# Mutating a minibinder against a bacterial pleckstrin homology domain protein

The target was a pleckstrin homology domain-containing protein from the Terrabacteria group: MNKVFIDTARRVLVVEPRGLDKLWGFVRRIEVPLDQIRGATHDPGTTEDYKGVRSPGLGIPGHKWVGTWKKDGERHYWNVTGGKTTVVIQTTAPRFQRIHLSVDDPRRIVDMINAAMPRRADRD

The starting design was a 74-residue helical minibinder: DPEEEVERLFEEFKRIMTKLFAGKLSKKEKIKLTEEALTLVERMAERDPEFREALAEFRAMFESGALFKLFDNQ

The site centred on the target's helical Leu20, Leu23 and Trp24 and the following loop's Phe26, a hydrophobic patch accompanied by positively charged Lys22 and Arg28. The binder met it mainly with helices 1 and 3. All structures and binding effects here came from computer prediction, not laboratory measurement.

## The Phe26 loop and the Leu20 helix

The first mutant carried Phe10→Lys and Glu57→Ile, and its predicted grip loosened greatly. Binder Phe10 had rested against target Phe26 and Arg28, while Glu57 had hydrogen-bonded to the target's Leu20 backbone. No reliable pose emerged, but a positive charge near Arg28 and the missing hydrogen bond were both plausible costs.

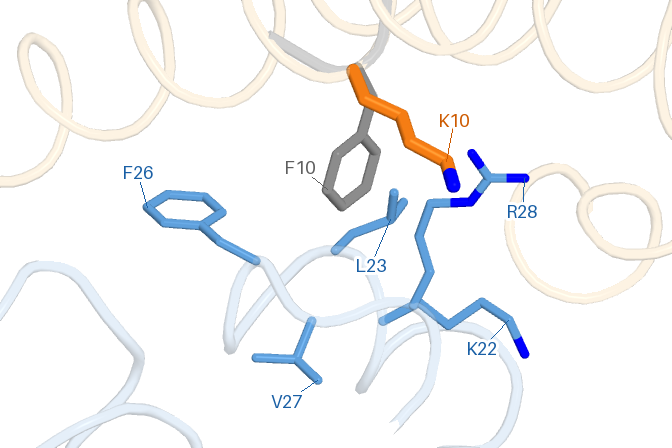
Phe10→Lys is laid onto the earlier pose near target Phe26 and Arg28, with the old side chain gray, the new one orange and target residues blue. Here and below, any dashes link polar atoms that lie close in one sampled model; the discussion ignores those that don't recur across predictions.

Checked in silico, Phe10→His with Phe21→Pro looked like a downgrade. These phenylalanines had covered target Phe26, Arg28 and Trp24 between them, and the mutant could not be placed with confidence. Histidine is more polar, and proline may have distorted helix 1.

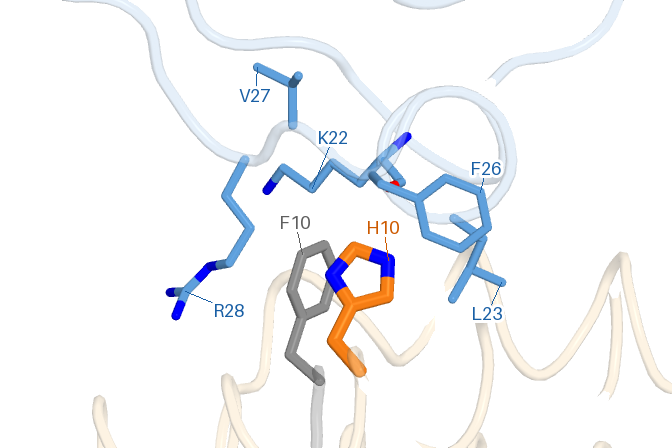
Phe10→His is shown beside target Leu23, Phe26 and Arg28.

After Glu7→Asn and Phe58→Asp, modelled binding deteriorated sharply. Binder Glu7 had formed a salt bridge with target Arg28, and Phe58 had lain against target Leu20, Leu23 and Trp24. The new arrangement was uncertain, though burying a carboxylate among those hydrophobic side chains would probably be costly.

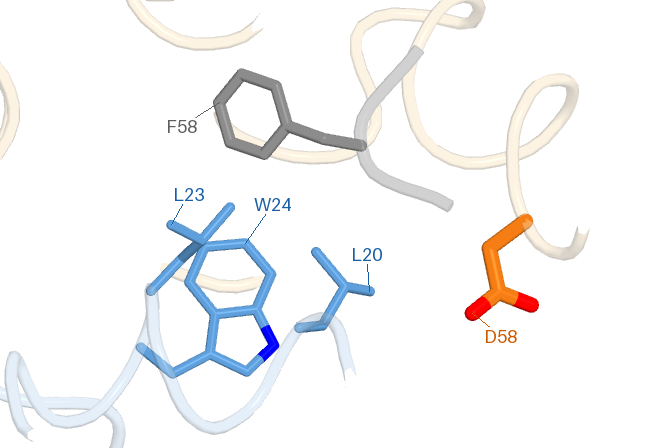
Phe58→Asp is overlaid on the earlier pose with target Leu20, Leu23 and Trp24.

For Glu57→Met with Met61→Phe, predicted binding went downward. Methionine could not reproduce the glutamate's hydrogen bond to target Leu20, and a rigid ring may have fitted poorly where binder Met61 had met target Trp24. Without a dependable pose, both explanations stayed tentative.

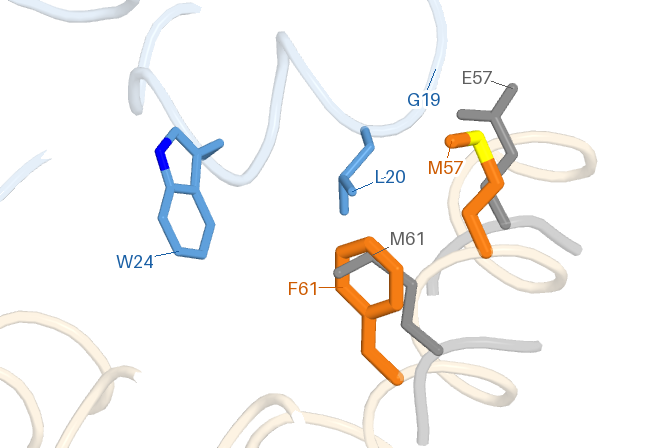
Glu57→Met and Met61→Phe appear with target Gly19, Leu20 and Trp24.

The computed affinity with Val6→Ala and Phe10→Tyr roughly equalled that of the running best, still the starting design. Alanine gave up a marginal contact with target Arg28. Tyrosine kept the old ring's packing and hydrogen-bonded to the backbone of target Lys22 and Val27. Helix 1 also reached target Pro56 and Gly57, but binder Glu3 lost its salt bridge, so gains and losses may have cancelled.

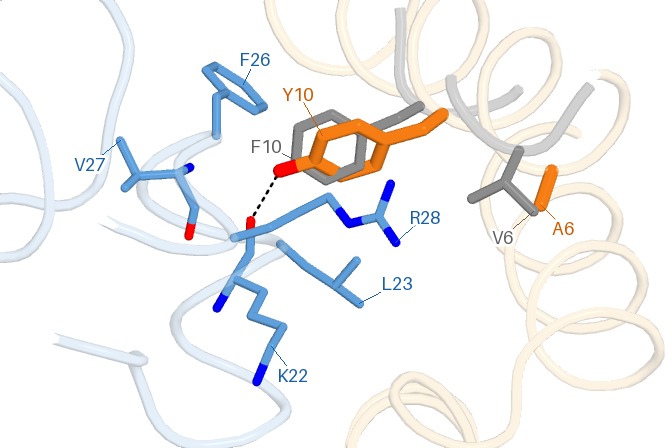
Phe10→Tyr and Val6→Ala are shown with target Lys22, Phe26, Val27 and Arg28.

## Around Leu23 and Arg28

Altering the binder by Phe51→Gln and Phe58→Val weakened its predicted grip severely. Both rings had contacted target Leu23, and the mutant had no trustworthy pose. A polar amide and a short valine probably left much of the patch uncovered.

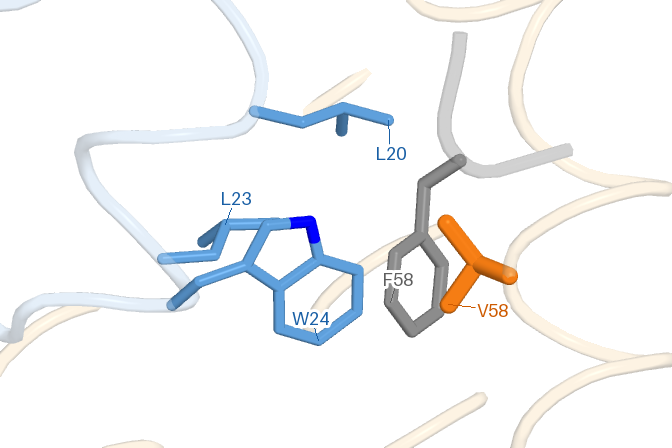
Phe58→Val appears beside target Leu20, Leu23 and Trp24.

In silico, Glu50→Gln with Met61→Ser came out as a downgrade. Binder Glu50 had sat near the like charge of target Glu16, but had also touched Lys22 and paired with Arg28. The new contacts were unresolved. Any relief from repulsion may have been outweighed by losing that salt bridge or the methionine's cover of target Trp24.

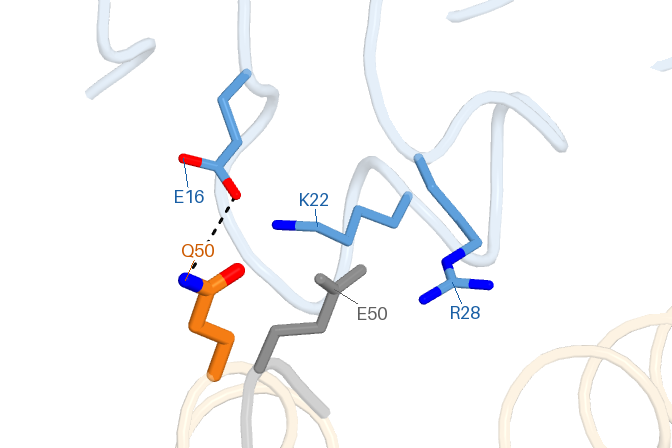
Glu50→Gln is shown among target Glu16, Lys22 and Arg28.

Modelled binding after Glu3→Asn and Phe51→Met remained comparable. Position 3 lost its salt bridge to target Arg28. Binder Phe51 had leaned on target Leu23 and Arg28, whereas methionine only grazed Lys22 and Leu23. Binder Val6 settled against Arg28, perhaps compensating.

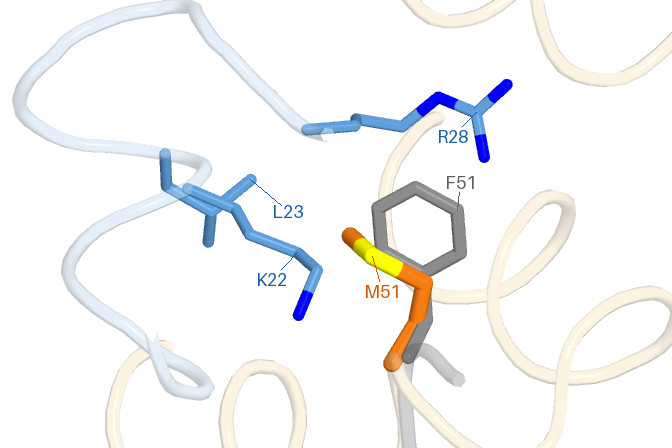
Phe51→Met appears with target Lys22, Leu23 and Arg28.

With Phe13→Leu and Leu55→His, predicted binding moved upward, and this mutant became the running best. Position 13 kept target Leu23 but let go of Phe26, while position 55 had no steady target contact before or after. Those local changes did not explain the gain. The binder may have shifted, since its Thr18 and Phe21 now met target Pro56 and Gly57, and its Gln74 hydrogen-bonded to the target's Gly59 backbone.

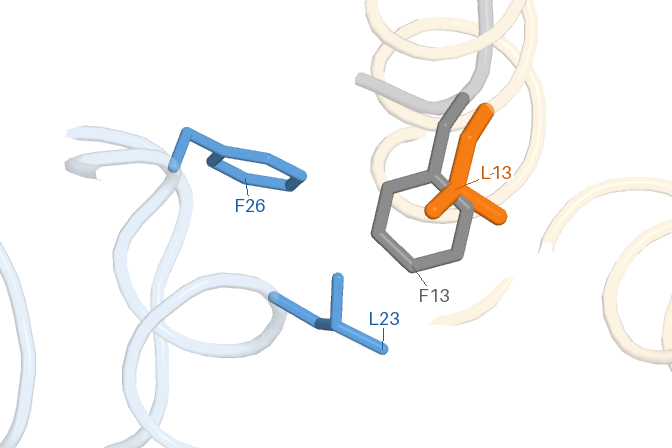
Phe13→Leu is shown next to target Leu23 and Phe26.

## Trp24 and the edges of the patch

The expected affinity with Glu7→Asp and Phe21→Leu about matched that of the running best, so neither was kept. Aspartate turned what had become a glancing contact with target Arg28 into a salt bridge. Leucine held target Phe26 but lost Trp24 and Gly57. Binder Thr18 also left target Pro56, while binder Phe71 picked up Trp24, suggesting an even trade.

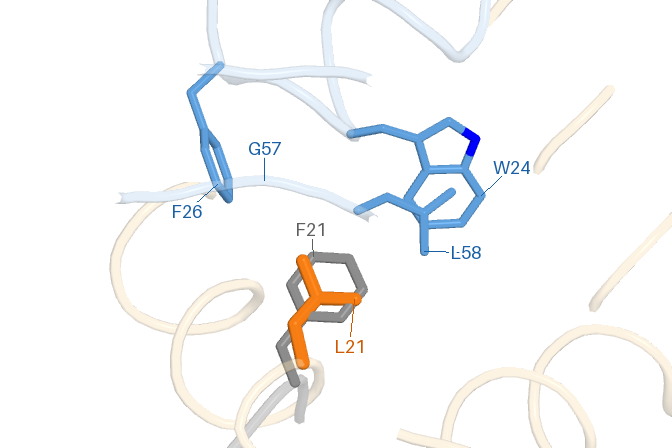
Phe21→Leu appears with target Trp24, Phe26, Gly57 and Leu58.

The next mutant combined Phe51→Met and Glu57→Leu, and its modelled grip was far looser. Methionine retained target Arg28 but not Leu23. Leucine still touched target Leu20, without the glutamate's backbone hydrogen bond or the salt bridge it now made to target Arg18. Binder Glu50 also lost target Lys22 and Arg28. Since Met51 had been tolerated earlier, albeit in another background, suspicion fell more on position 57.

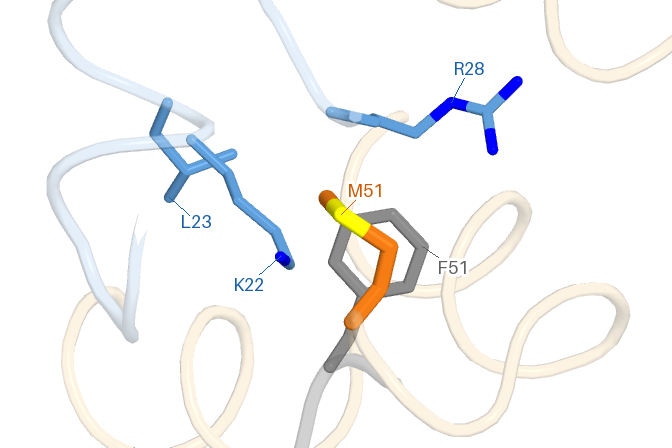
Phe51→Met is drawn beside target Lys22, Leu23 and Arg28.

Checked computationally, Phe58→Met with Met61→Ile looked like a step down. Position 58 kept target Leu20 but exchanged Trp24 for Leu23, and isoleucine only brushed the Trp24 that Met61 had covered. Thinner packing around that tryptophan was a likely cause, alongside contacts lost by binder Thr18, Phe21 and Val41.

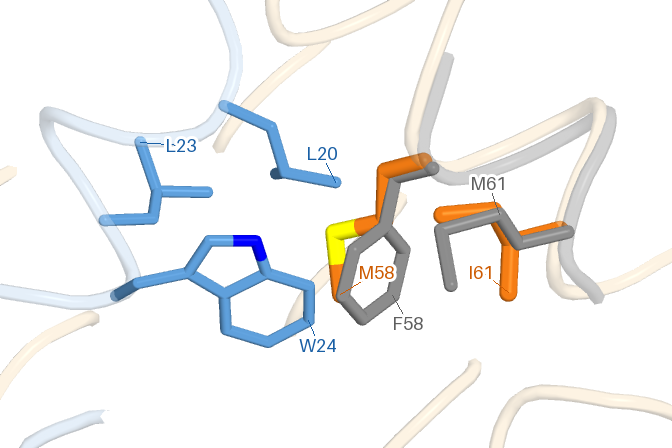
Phe58→Met and Met61→Ile are shown with target Leu20, Leu23 and Trp24.

After Phe10→Met and Met61→Leu, predicted binding improved, and both mutations were carried forward. Position 10 stayed on target Arg28 and traded Phe26 for Leu23. Leucine preserved the contact with target Trp24, and binder Glu50 gained a salt bridge to target Lys22. Flexible methionine and helix-friendly leucine may have fitted better, but their contributions could not be separated.

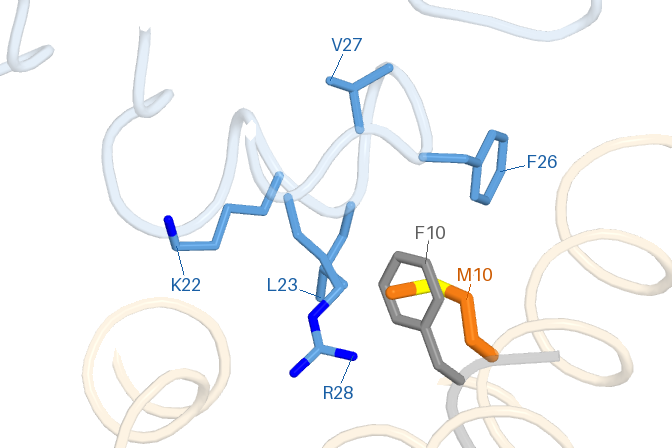
Phe10→Met appears near target Leu23, Phe26 and Arg28.

## The Leu20 and Leu23 face

For Phe51→Ser with Glu57→Ile, computed binding fell steeply. The mutations removed a ring from target Leu23 and Arg28, together with the glutamate's polar links to target Arg18 and Leu20. No convincing pose remained, consistent with helix 3 losing both packing and polar support.

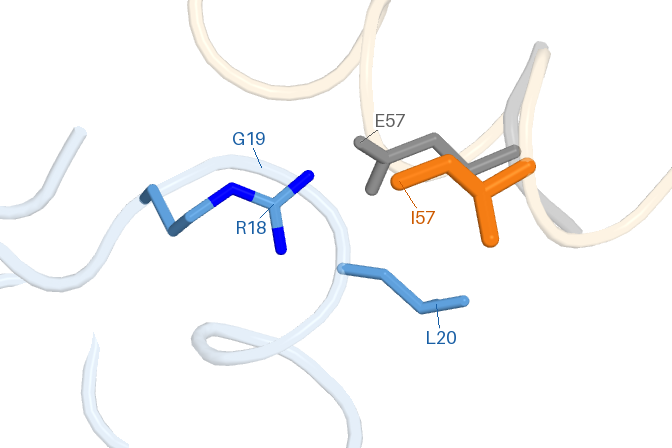
Glu57→Ile is laid onto the earlier pose beside target Arg18, Gly19 and Leu20.

The predicted affinity with Leu13→Tyr and Phe51→Leu exceeded that of the running best, and both were kept. Where leucine had only touched target Leu23, tyrosine also hydrogen-bonded to its backbone and reached Phe26. Position 51 held target Arg28 and moved from Leu23 to Lys22. Binder Val6, Phe58 and Gln74 gained packing, while Met10, Phe21 and Glu50 lost some. The tyrosine offered an appealing explanation, though it was never tested alone.

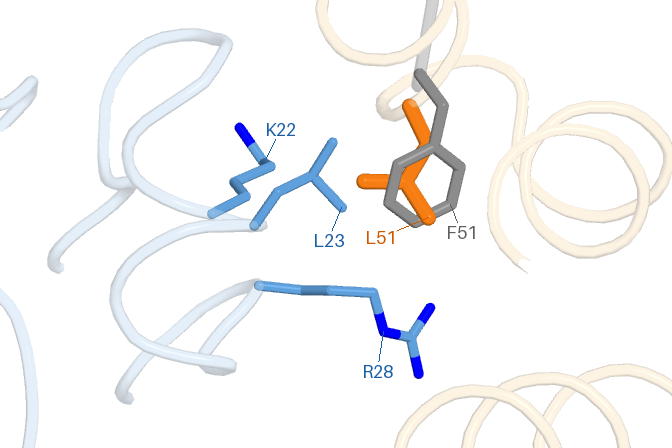
Phe51→Leu is shown with target Lys22, Leu23 and Arg28.

Changing the binder by Val41→Thr and Phe58→Glu slackened its predicted grip greatly. Threonine kept valine's contact with target Leu23, but glutamate scarcely reached Leu20, Leu23 and Trp24, all previously covered by the ring. Binder Tyr13 lost its hydrogen bond, and Met17 and Leu51 lost packing. As with aspartate, a charge seemed ill suited to this hydrophobic spot.

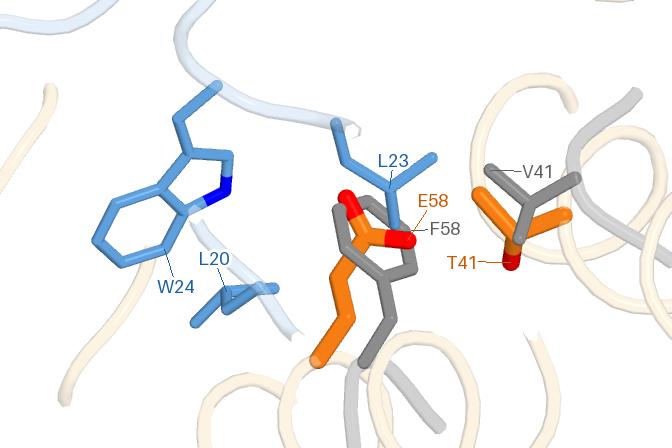
Phe58→Glu and Val41→Thr appear with target Leu20, Leu23 and Trp24.

## The whole interface

The overall best carried Phe10→Met, Phe13→Tyr, Phe51→Leu, Leu55→His and Met61→Leu. It had a confidently modelled interface and was predicted to bind far better than the start.

Its sequence was: DPEEEVERLMEEYKRIMTKLFAGKLSKKEKIKLTEEALTLVERMAERDPELREAHAEFRALFESGALFKLFDNQ

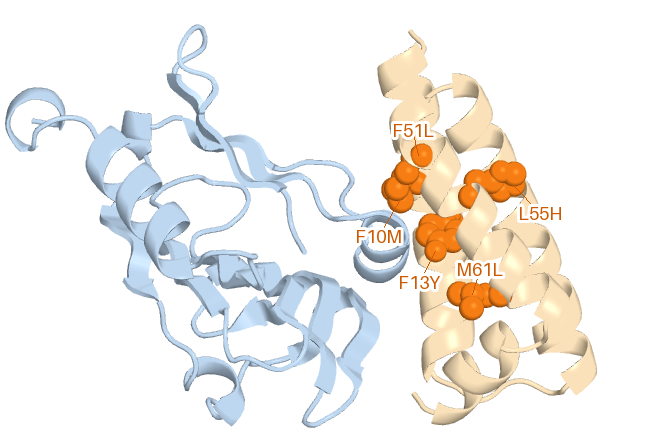
The final complex shows the target in pale blue and the binder in pale orange, with side chains that differ from the start as orange spheres.

The predictions favored a binder that covered target Leu20, Leu23, Trp24 and Phe26 with hydrophobic side chains. Binder Phe58 appeared central, as every mutant replacing it fared worse, though always with a second mutation present. Around it, the preferred combination was methionine at 10, leucines at 51 and 61, and a tyrosine at 13 that both packed and hydrogen-bonded, supported by Met17, Phe21 and Val41.

At the edges, the favored design kept binder Glu3, Glu7 and Asp48 paired with target Arg28, and Gln74 against the target's strand. Binder Glu57 also looked worth keeping. Every mutant with a hydrophobic residue there did worse, although the final model showed the glutamate only packing against target Leu20.

The predictions argued against acids or smaller side chains at 58, lysine or histidine at 10, polar residues at 51 or 61, and proline within helix 1. Fit seemed to matter as well as hydrophobicity, since mutants with phenylalanine or isoleucine at 61 lost ground while the one with leucine gained.